Mutating a minibinder against a sugar N-acetyltransferase

The target is UDP-4-amino-4,6-dideoxy-N-acetyl-beta-L-altrosamine N-acetyltransferase from Eubacteriales.

Target sequence: MTEQLKIDLGPVYLRPITLEDTENIVKWRNTDRVRKNFIYQKPFTKEGHLAWMRDKVAAGEVVQFILCETEGDRPVGSVYFRDIDTGNKKAEYGIFIGEEDAAGKGYGTLAGRAAIQYAGSSLKLHKLMLRVFADNTAAVRSYEKAGFEKEALLRDEIKTGDGYRDLILMARLYPENR

Starting binder, our first template: QEIERLDSDELMNKYILAQRIYLAKILKAKKKGDLEKIERLFKEFKEALSKGDKEKVEELIKELESQ

The two are predicted to dock like this:
């Protein structure tokens, strides 16, 4: 990976995902801390990830980065834009910090700020949105610090186990991208 | 500053475009010879990109598309 393909954030950077990241993606997505905050709760598989790469990333419906610690170049998580809709100039943002010892260090907020910039300047989006469980208050706070604003509460949106969980919709608008 | 940001964005955009083509080809390729050629072309693309060789980058994207 060349130096030109890093989005430098200081203690961390973003680089494009590669097929060599597949083992880490599968490991991270199956970590309970990470999985509990995905809307899709079923176990994540290597086959599922390769299908995502083939069907979504290759088609341009997804752009995905790996979050790495600058010291040591250690991959610790991933950032992605999904459901890229060029007609409506919108997409959905996702992030997970996969390595437990990388959580709680402010990396999510740094990555979110970079993602907001990238969505506006490189993807030319008018709207970047996300869905987050309302009870994931740390993530909601991190998204607010990055520059997203709450726009809706969807009550009892997702059935999980014997109960229901609310989703919050958050967004960032780019009026400069008509 | 504006020139530097556009150059950085352009190079990232070229990589992402080439990667889309590479993934489409490599994840659907069935013959070993086709796999080896696609891998070689993408490696050459990354080398051209790291050198800032814009003409070679564009040529290799077209060559990847043709596979």
């Amino acid at each position: 990976m060349t130096e030109q393909l890093k989005i430098d954030l200081g203690p961390v950077y973003l680089r494009p995902i590669t097929l060599e990241d597949t083992e880490n993606i599968v490991k991270w997505r199956n970590t309970d801390r990470v999985r509990k905050n995905f809307i899709y709760q079923k176990p994540f598989t290597k086959e599922g990830h390769l299908a995502w790469m083939r069907d979504k990333v290759a088609a341009g419906e997804v752009v995905q980065f790996i979050l790495c610690e600058t010291e040591g170049d250690r991959p610790v998580g991933s950032v992605y834009f999904r459901d890229i809709d060029t007609g409506n100039k919108k997409a959905e943002y996702g992030i997970f910090i996969g390595e437990e010892d990388a959580a709680g260090k402010g990396y999510g907020t740094l990555a979110g700020r970079a993602a907001i910039q990238y969505a506006g300047s490189s993807l030319k989006l008018h709207k970047l949105m996300l869905r987050v469980f309302a009870d994931n208050t740390a993530a909601v706070r991190s998204y607010e610090k990055a520059g997203f604003e709450k726009e809706a509460l969807l009550r009892d949106e997702i059935k999980t186990g014997d109960g229901y969980r609310d989703l919050i919709l958050m967004a960032r608008l780019y009026p400069e991208n008509r | 500053q504006e020139i530097e940001r556009l150059d950085s964005d352009e190079l990232m955009n070229k990589y992402i475009l080439a990667q889309r083509i590479y993934l489409a080809k490599i994840l659907k390729a069935k013959k070993k010879g086709d796999l080896e050629k696609i891998e070689r072309l993408f490696k050459e693309f990354k080398e051209a990109l790291s050198k800032g060789d814009k003409e070679k980058v564009e040529e290799l994207i077209k060559e990847l598309e043709s596979q």

Every structure and outcome here is a computational prediction, and none comes from an experiment.

The first candidate combines N13Q, L49F and S50D. Binder N13 grazes target S122, while in the second helix L49 rests against target L5 and S50 brushes target Q4. Computed binding goes down sharply. The complex cannot be placed reliably, so the contacts offer no explanation.

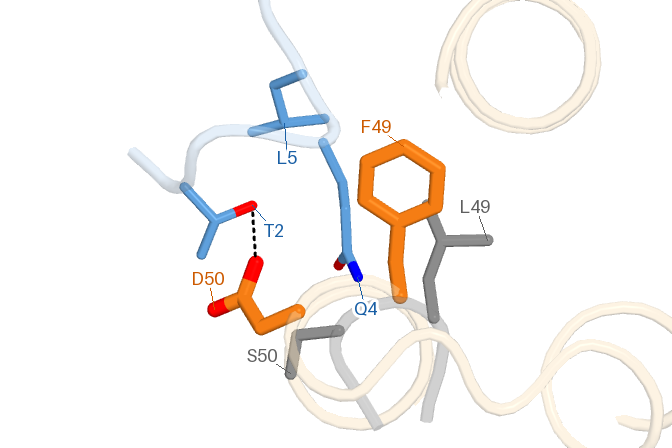
L49F and S50D near target T2, Q4 and L5, with old side chains gray, new ones orange and target residues blue. Each close-up shows one of several predicted models, with close polar atoms joined by dashes; only those that persist from model to model count as bonds in the text.

Next come L11R, Y15F and L23M, all in the first helix. L11 touches target Q4, Y15 lies against target L5 and P16, and L23 sits among target L19, M53, V57 and A58. The set is predicted to diminish binding greatly. No trustworthy pose emerges; a charge at position 11 may suit the largely nonpolar surroundings poorly, but any of the mutations could be responsible.

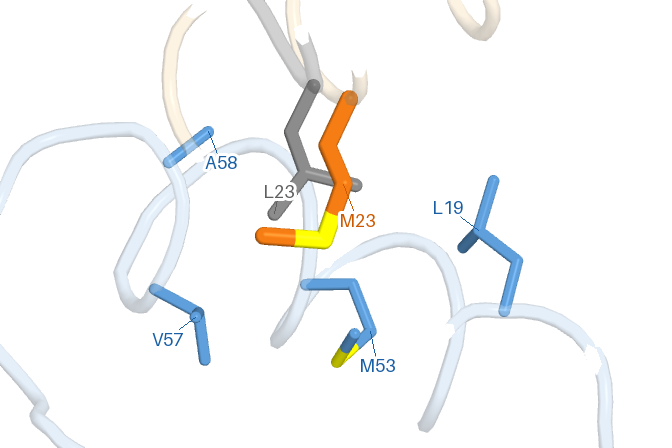
L23M with target L19, M53, V57 and A58.

Another candidate carries I16F, E47K and S50E. Binder I16 contacts target V63, S50 skims target Q4, and E47 has no lasting partner. These mutations are expected to enhance affinity, and the candidate becomes the template. F16 reaches target P16 and F65 as well as V63, E50 makes a backbone hydrogen bond with target Q4, and binder M12 picks up target I7. K47 stays clear. The aromatic ring plausibly fills this hydrophobic patch better than isoleucine, though E50 may share the credit.

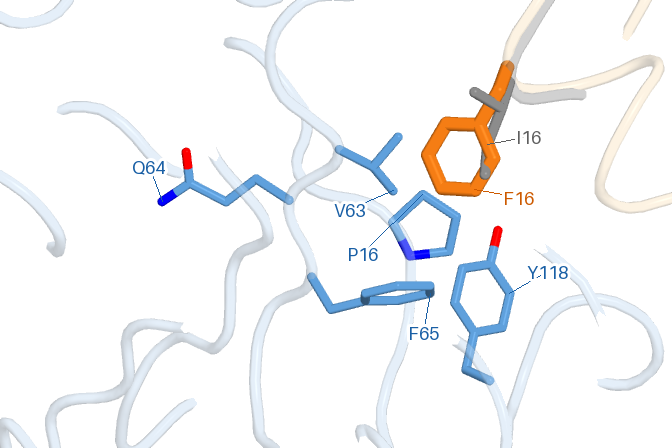
I16F with target P16, V63, Q64, F65 and Y118.

On this template we have K14L, Y15M and E50S. K14 is off the interface, Y15 covers target L5 and P16, and E50 bonds to target Q4. Computed binding goes down a long way. M15 keeps the tyrosine's partners and M12 gains target K6, but S50 disengages, binder L11 loses target Q4 and binder L49 loses target L5. The hold on the target's N-terminal segment seems to loosen, perhaps for want of the rigid ring, the glutamate or both.

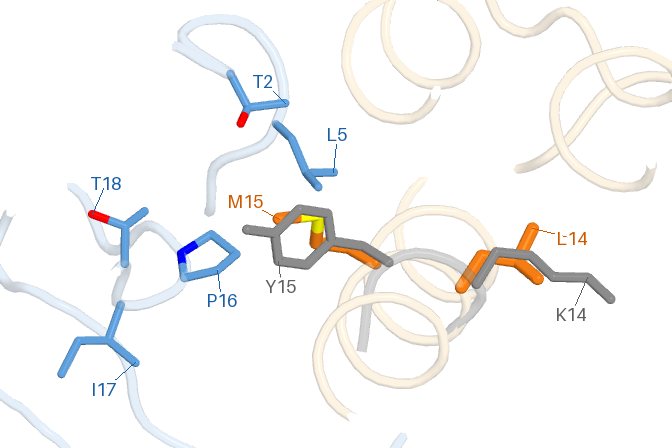
Y15M and K14L with target T2, L5, P16, I17 and T18.

S8K, N13K and E55K add lysines at binder positions that have no stable contact in the template. They are predicted to boost binding, and all are carried forward. K8 lies along target Q4 and hydrogen-bonds to the backbone of target K6, while K13 grazes target S122 and binder D9 bonds to that serine. K55 touches nothing on the target. Lysine's reach, which serine lacks, makes position 8 the likeliest contributor.

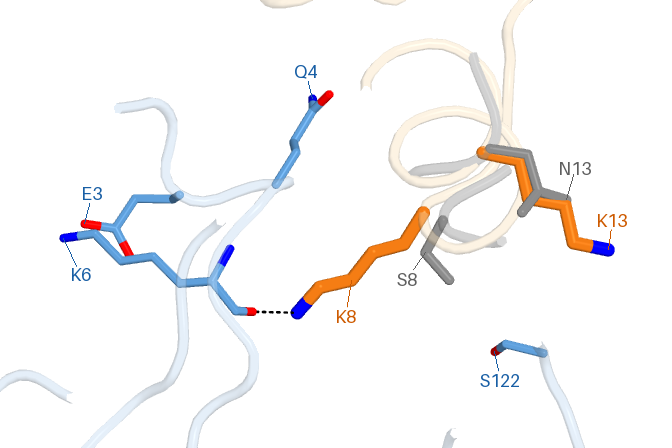
S8K and N13K with target E3, Q4, K6 and S122.

K8A and L27Q follow. K8 holds target Q4 and K6, and L27, further along the first helix, meets target L19, M53 and R54. The pair is expected to reduce affinity substantially. A8 no longer reaches the target, and Q27 retains only R54. Each end of the helix probably pays a price, a hydrogen bond at one and hydrophobic burial at the other.

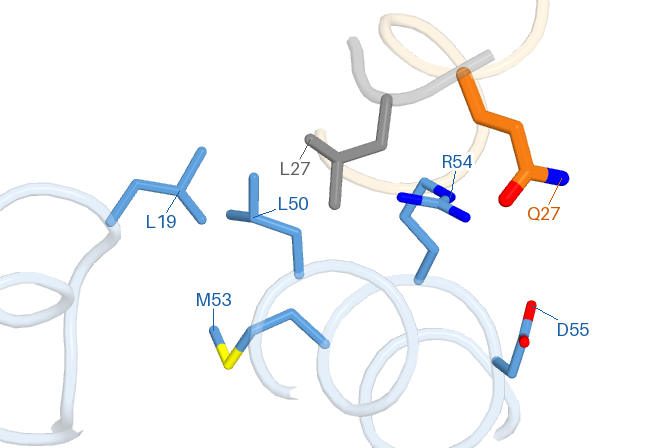
L27Q with target L19, L50, M53, R54 and D55.

The next candidate has D9N, L11S and Y15I. D9 bonds to target S122, L11 leans on target Q4, and Y15 spans target L5 and P16. Computed binding goes down steeply, and the binder's placement becomes uncertain. Smaller side chains at 11 and 15 might leave a gap around target L5, although there is no dependable structure to check.

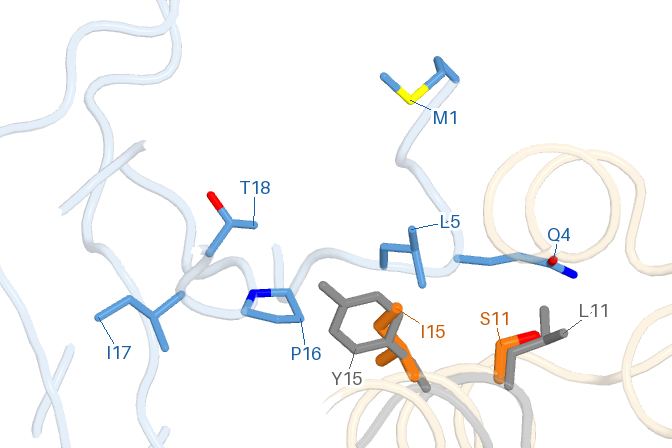
Y15I and L11S with target M1, Q4, L5, P16, I17 and T18.

L27Q returns, now with K13R and K28Y. In the template, K13 lightly touches target S122, L27 contacts target L19, M53 and R54, and K28 also rests on R54. This combination is predicted to diminish binding. Q27 again keeps only R54, R13 and Y28 find no regular partner, and binder R20 gains a hydrogen bond to the backbone of target A58. That bond apparently cannot make up for the lost packing.

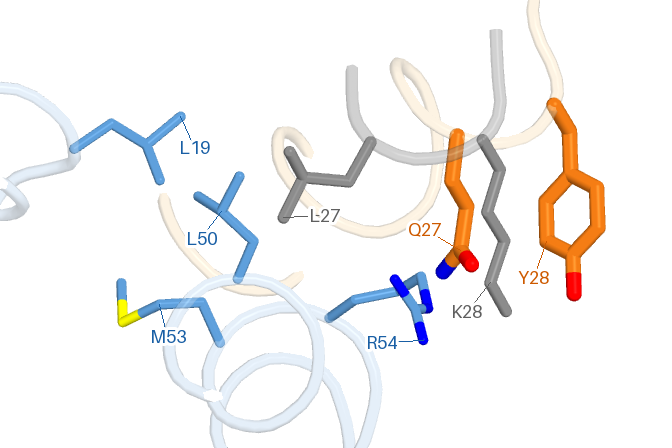
L27Q and K28Y with target L19, L50, M53 and R54.

M12E and F16A change neighbors on successive turns of the first helix. M12 lies against target L5, I7, P16 and F65, and F16 against target P16, V63 and F65. A large fall in computed binding follows, with no credible pose. Offering a carboxylate and a mere methyl group to this greasy surface would likely cost desolvation energy and leave a cavity.

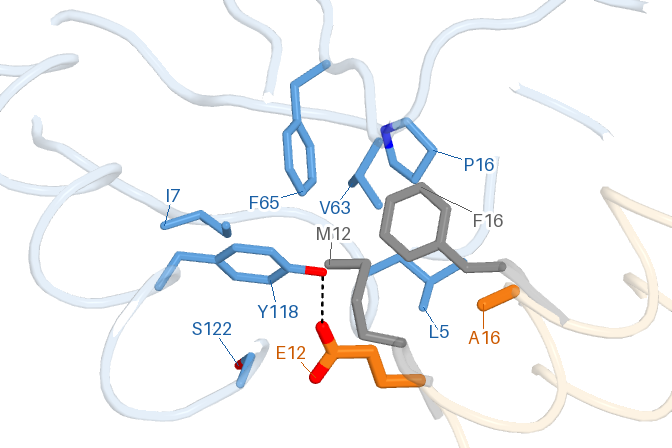
M12E and F16A with target L5, I7, P16, V63, F65, Y118 and S122.

Then come Y22W and L27H. Binder Y22 just reaches target L19, which binder L27 contacts along with target M53 and R54. The mutations are expected to reduce affinity considerably. W22 settles against L19, but H27 keeps only R54, as glutamine did. The tryptophan may be harmless or not; the recurring feature is position 27 losing its hydrophobic partners.

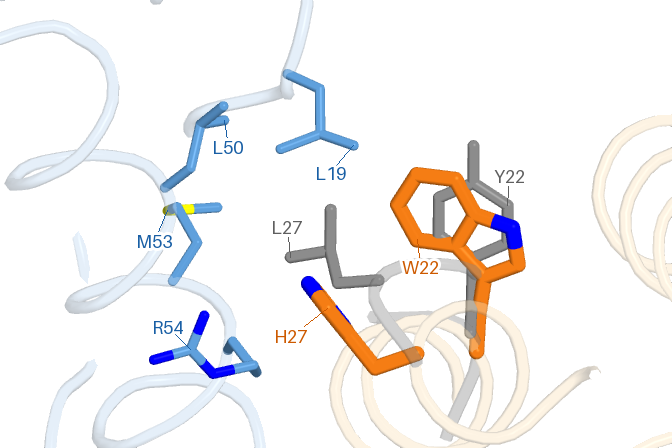
L27H and Y22W with target L19, L50, M53 and R54.

K8T and K28A replace the lysine that engages target Q4 and K6 and the one beside target R54. Computed binding goes down markedly. T8 only brushes Q4, and A28 is out of contact, although binder R20 again bonds to the backbone of target A58. Like alanine, threonine seems too short to do the job of K8, though the loss at 28 may also count.

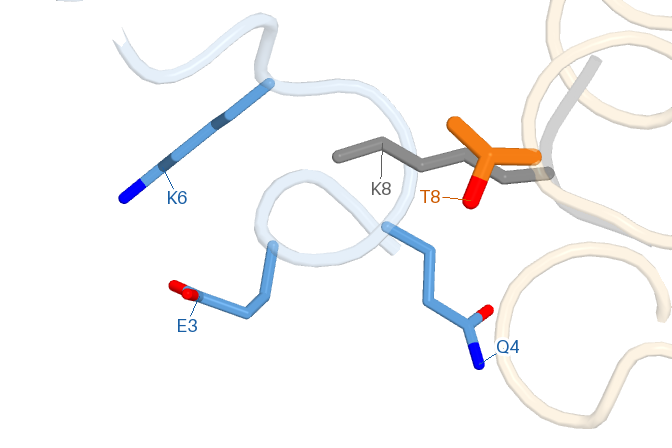
K8T with target E3, Q4 and K6.

In L11Q, Q19D and L49A, the outgoing leucines touch target Q4 and L5 respectively, and binder Q19 hydrogen-bonds to the backbone of target I17. Together they are predicted to diminish binding severely. The pose is unreliable, so we can only suspect that the shorter, charged aspartate cannot reproduce that bond, or that removing both leucines sheds too much nonpolar surface.

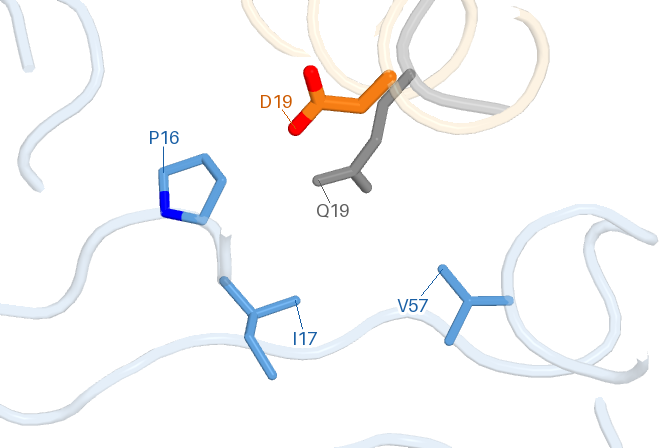
Q19D, laid onto the template's pose, with target P16, I17 and V57.

I3K and L11I come next. Binder I3 is in a loop with no persistent target contact, and L11 lies against target Q4. Computed binding goes up, giving us a new template. I11 keeps Q4 and adds target L5, K3 stays off the interface, and binder D9 loses its bond to target S122. Isoleucine's branching may bring nonpolar surface closer to L5, though an indirect effect of K3 cannot be excluded.

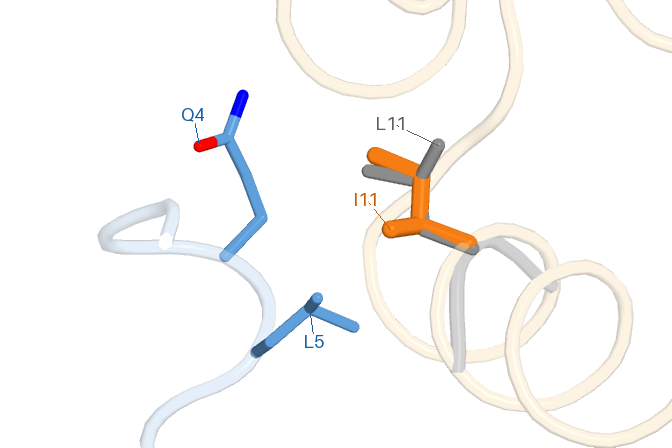
L11I with target Q4 and L5.

D9Q and K46R alter binder residues that now lack any consistent partner. Computed binding is essentially unchanged, and the template stays. Q9 forms a hydrogen bond to the backbone of target S121, while R46 remains apart. A bond at this edge probably gains little over bonding to water.

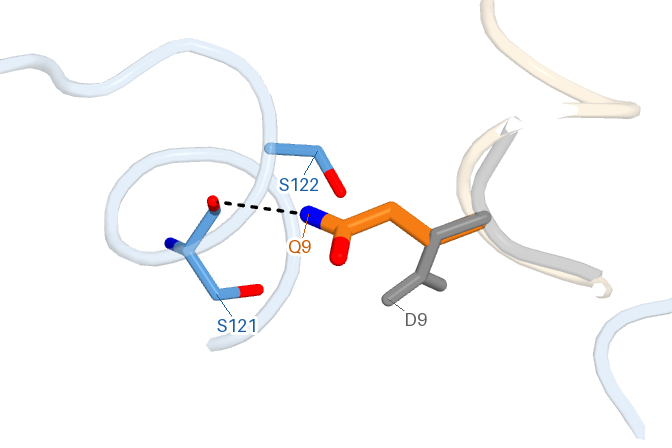
D9Q with target S121 and S122.

Q19I, L23F and L27F run along the first helix. Q19 bonds to the backbone of target I17, L23 nestles among target L19, M53, V57 and A58, and L27 meets target L19, M53 and R54. This candidate is expected to reduce affinity greatly. I19 cannot make the side-chain hydrogen bond, F23 keeps the same neighbors, F27 holds only R54, and binder K28 loses that arginine. Hydrophobicity alone seems insufficient at 27, since phenylalanine misses the same partners as glutamine and histidine.

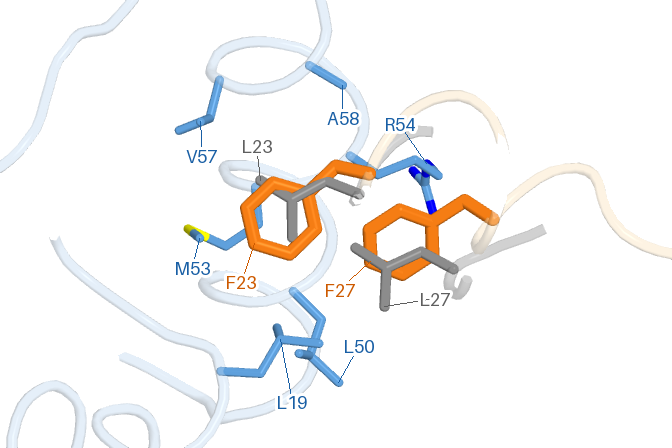
L23F and L27F with target L19, L50, M53, R54, V57 and A58.

Another candidate combines I11Q, L49N and S66A. I11 contacts target Q4 and L5, L49 also contacts L5, and S66 is away from the interface. Computed binding goes down. Q11 and N49 only graze L5, binder K8 loses its packing against target Q4, and binder E50 loses target T2. Binder M12 and K51 pick up target K6 and T2 respectively, but polar amides appear to be poor cover for the target's leucine.

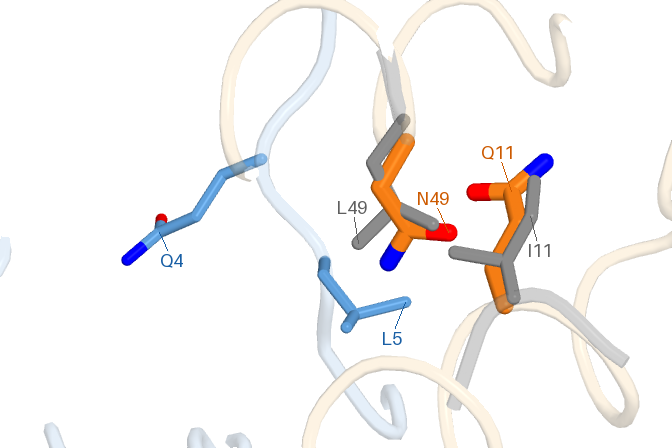
I11Q and L49N with target Q4 and L5.

K46R and K56R swap lysines in the second and third helices, neither in regular contact with the target. Predicted affinity stays about level, and the template is kept. The arginines also remain out of contact and preserve the charge, which probably accounts for the indifference.

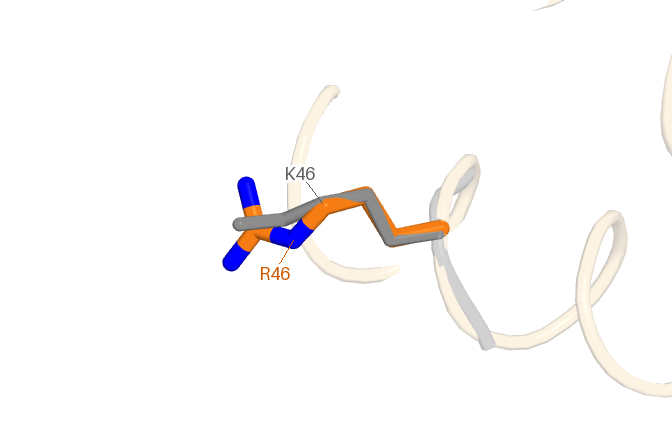
K46R, with no target residue close enough to draw.

The best design overall carries I3K, S8K, L11I, N13K, I16F, E47K, S50E and E55K. Its computed binding is far above that of the start, and its interface is modelled with confidence.

Final binder: QEKERLDKDEIMKKYFLAQRIYLAKILKAKKKGDLEKIERLFKEFKKALEKGDKKKVEELIKELESQ

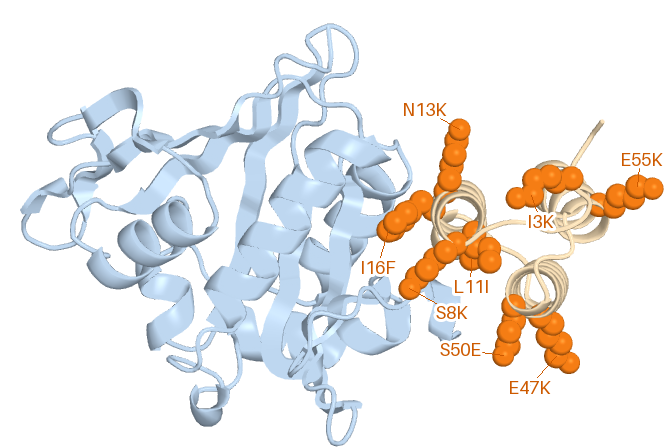
The final complex, with the target pale blue, the binder pale orange and side chains that differ from the start as orange spheres.

The predictions favor a continuous nonpolar face on the binder's first helix. I11, M12, Y15 and F16, helped by L49 from the second helix, cover target L5, I7, P16, V63 and F65, with a branched aliphatic side chain preferred at 11 and aromatic rings at 15 and 16. Further along, L23 and L27 cover target L19, M53, V57 and A58, and among the residues tried at 27, only leucine keeps hold of target L19 and M53.

Around this core, the predictions favor long polar side chains: binder K8 and Q19 bonding to the backbone of target K6 and I17, E50 beside target T2 and Q4, and K28 against target R54. They argue against shortening these, putting polar or charged groups in the nonpolar face, or enlarging the leucines to aromatics, while an extra hydrogen bond at the rim seems to offer little. Since the mutations always came in groups, these preferences are inferences from the overall pattern.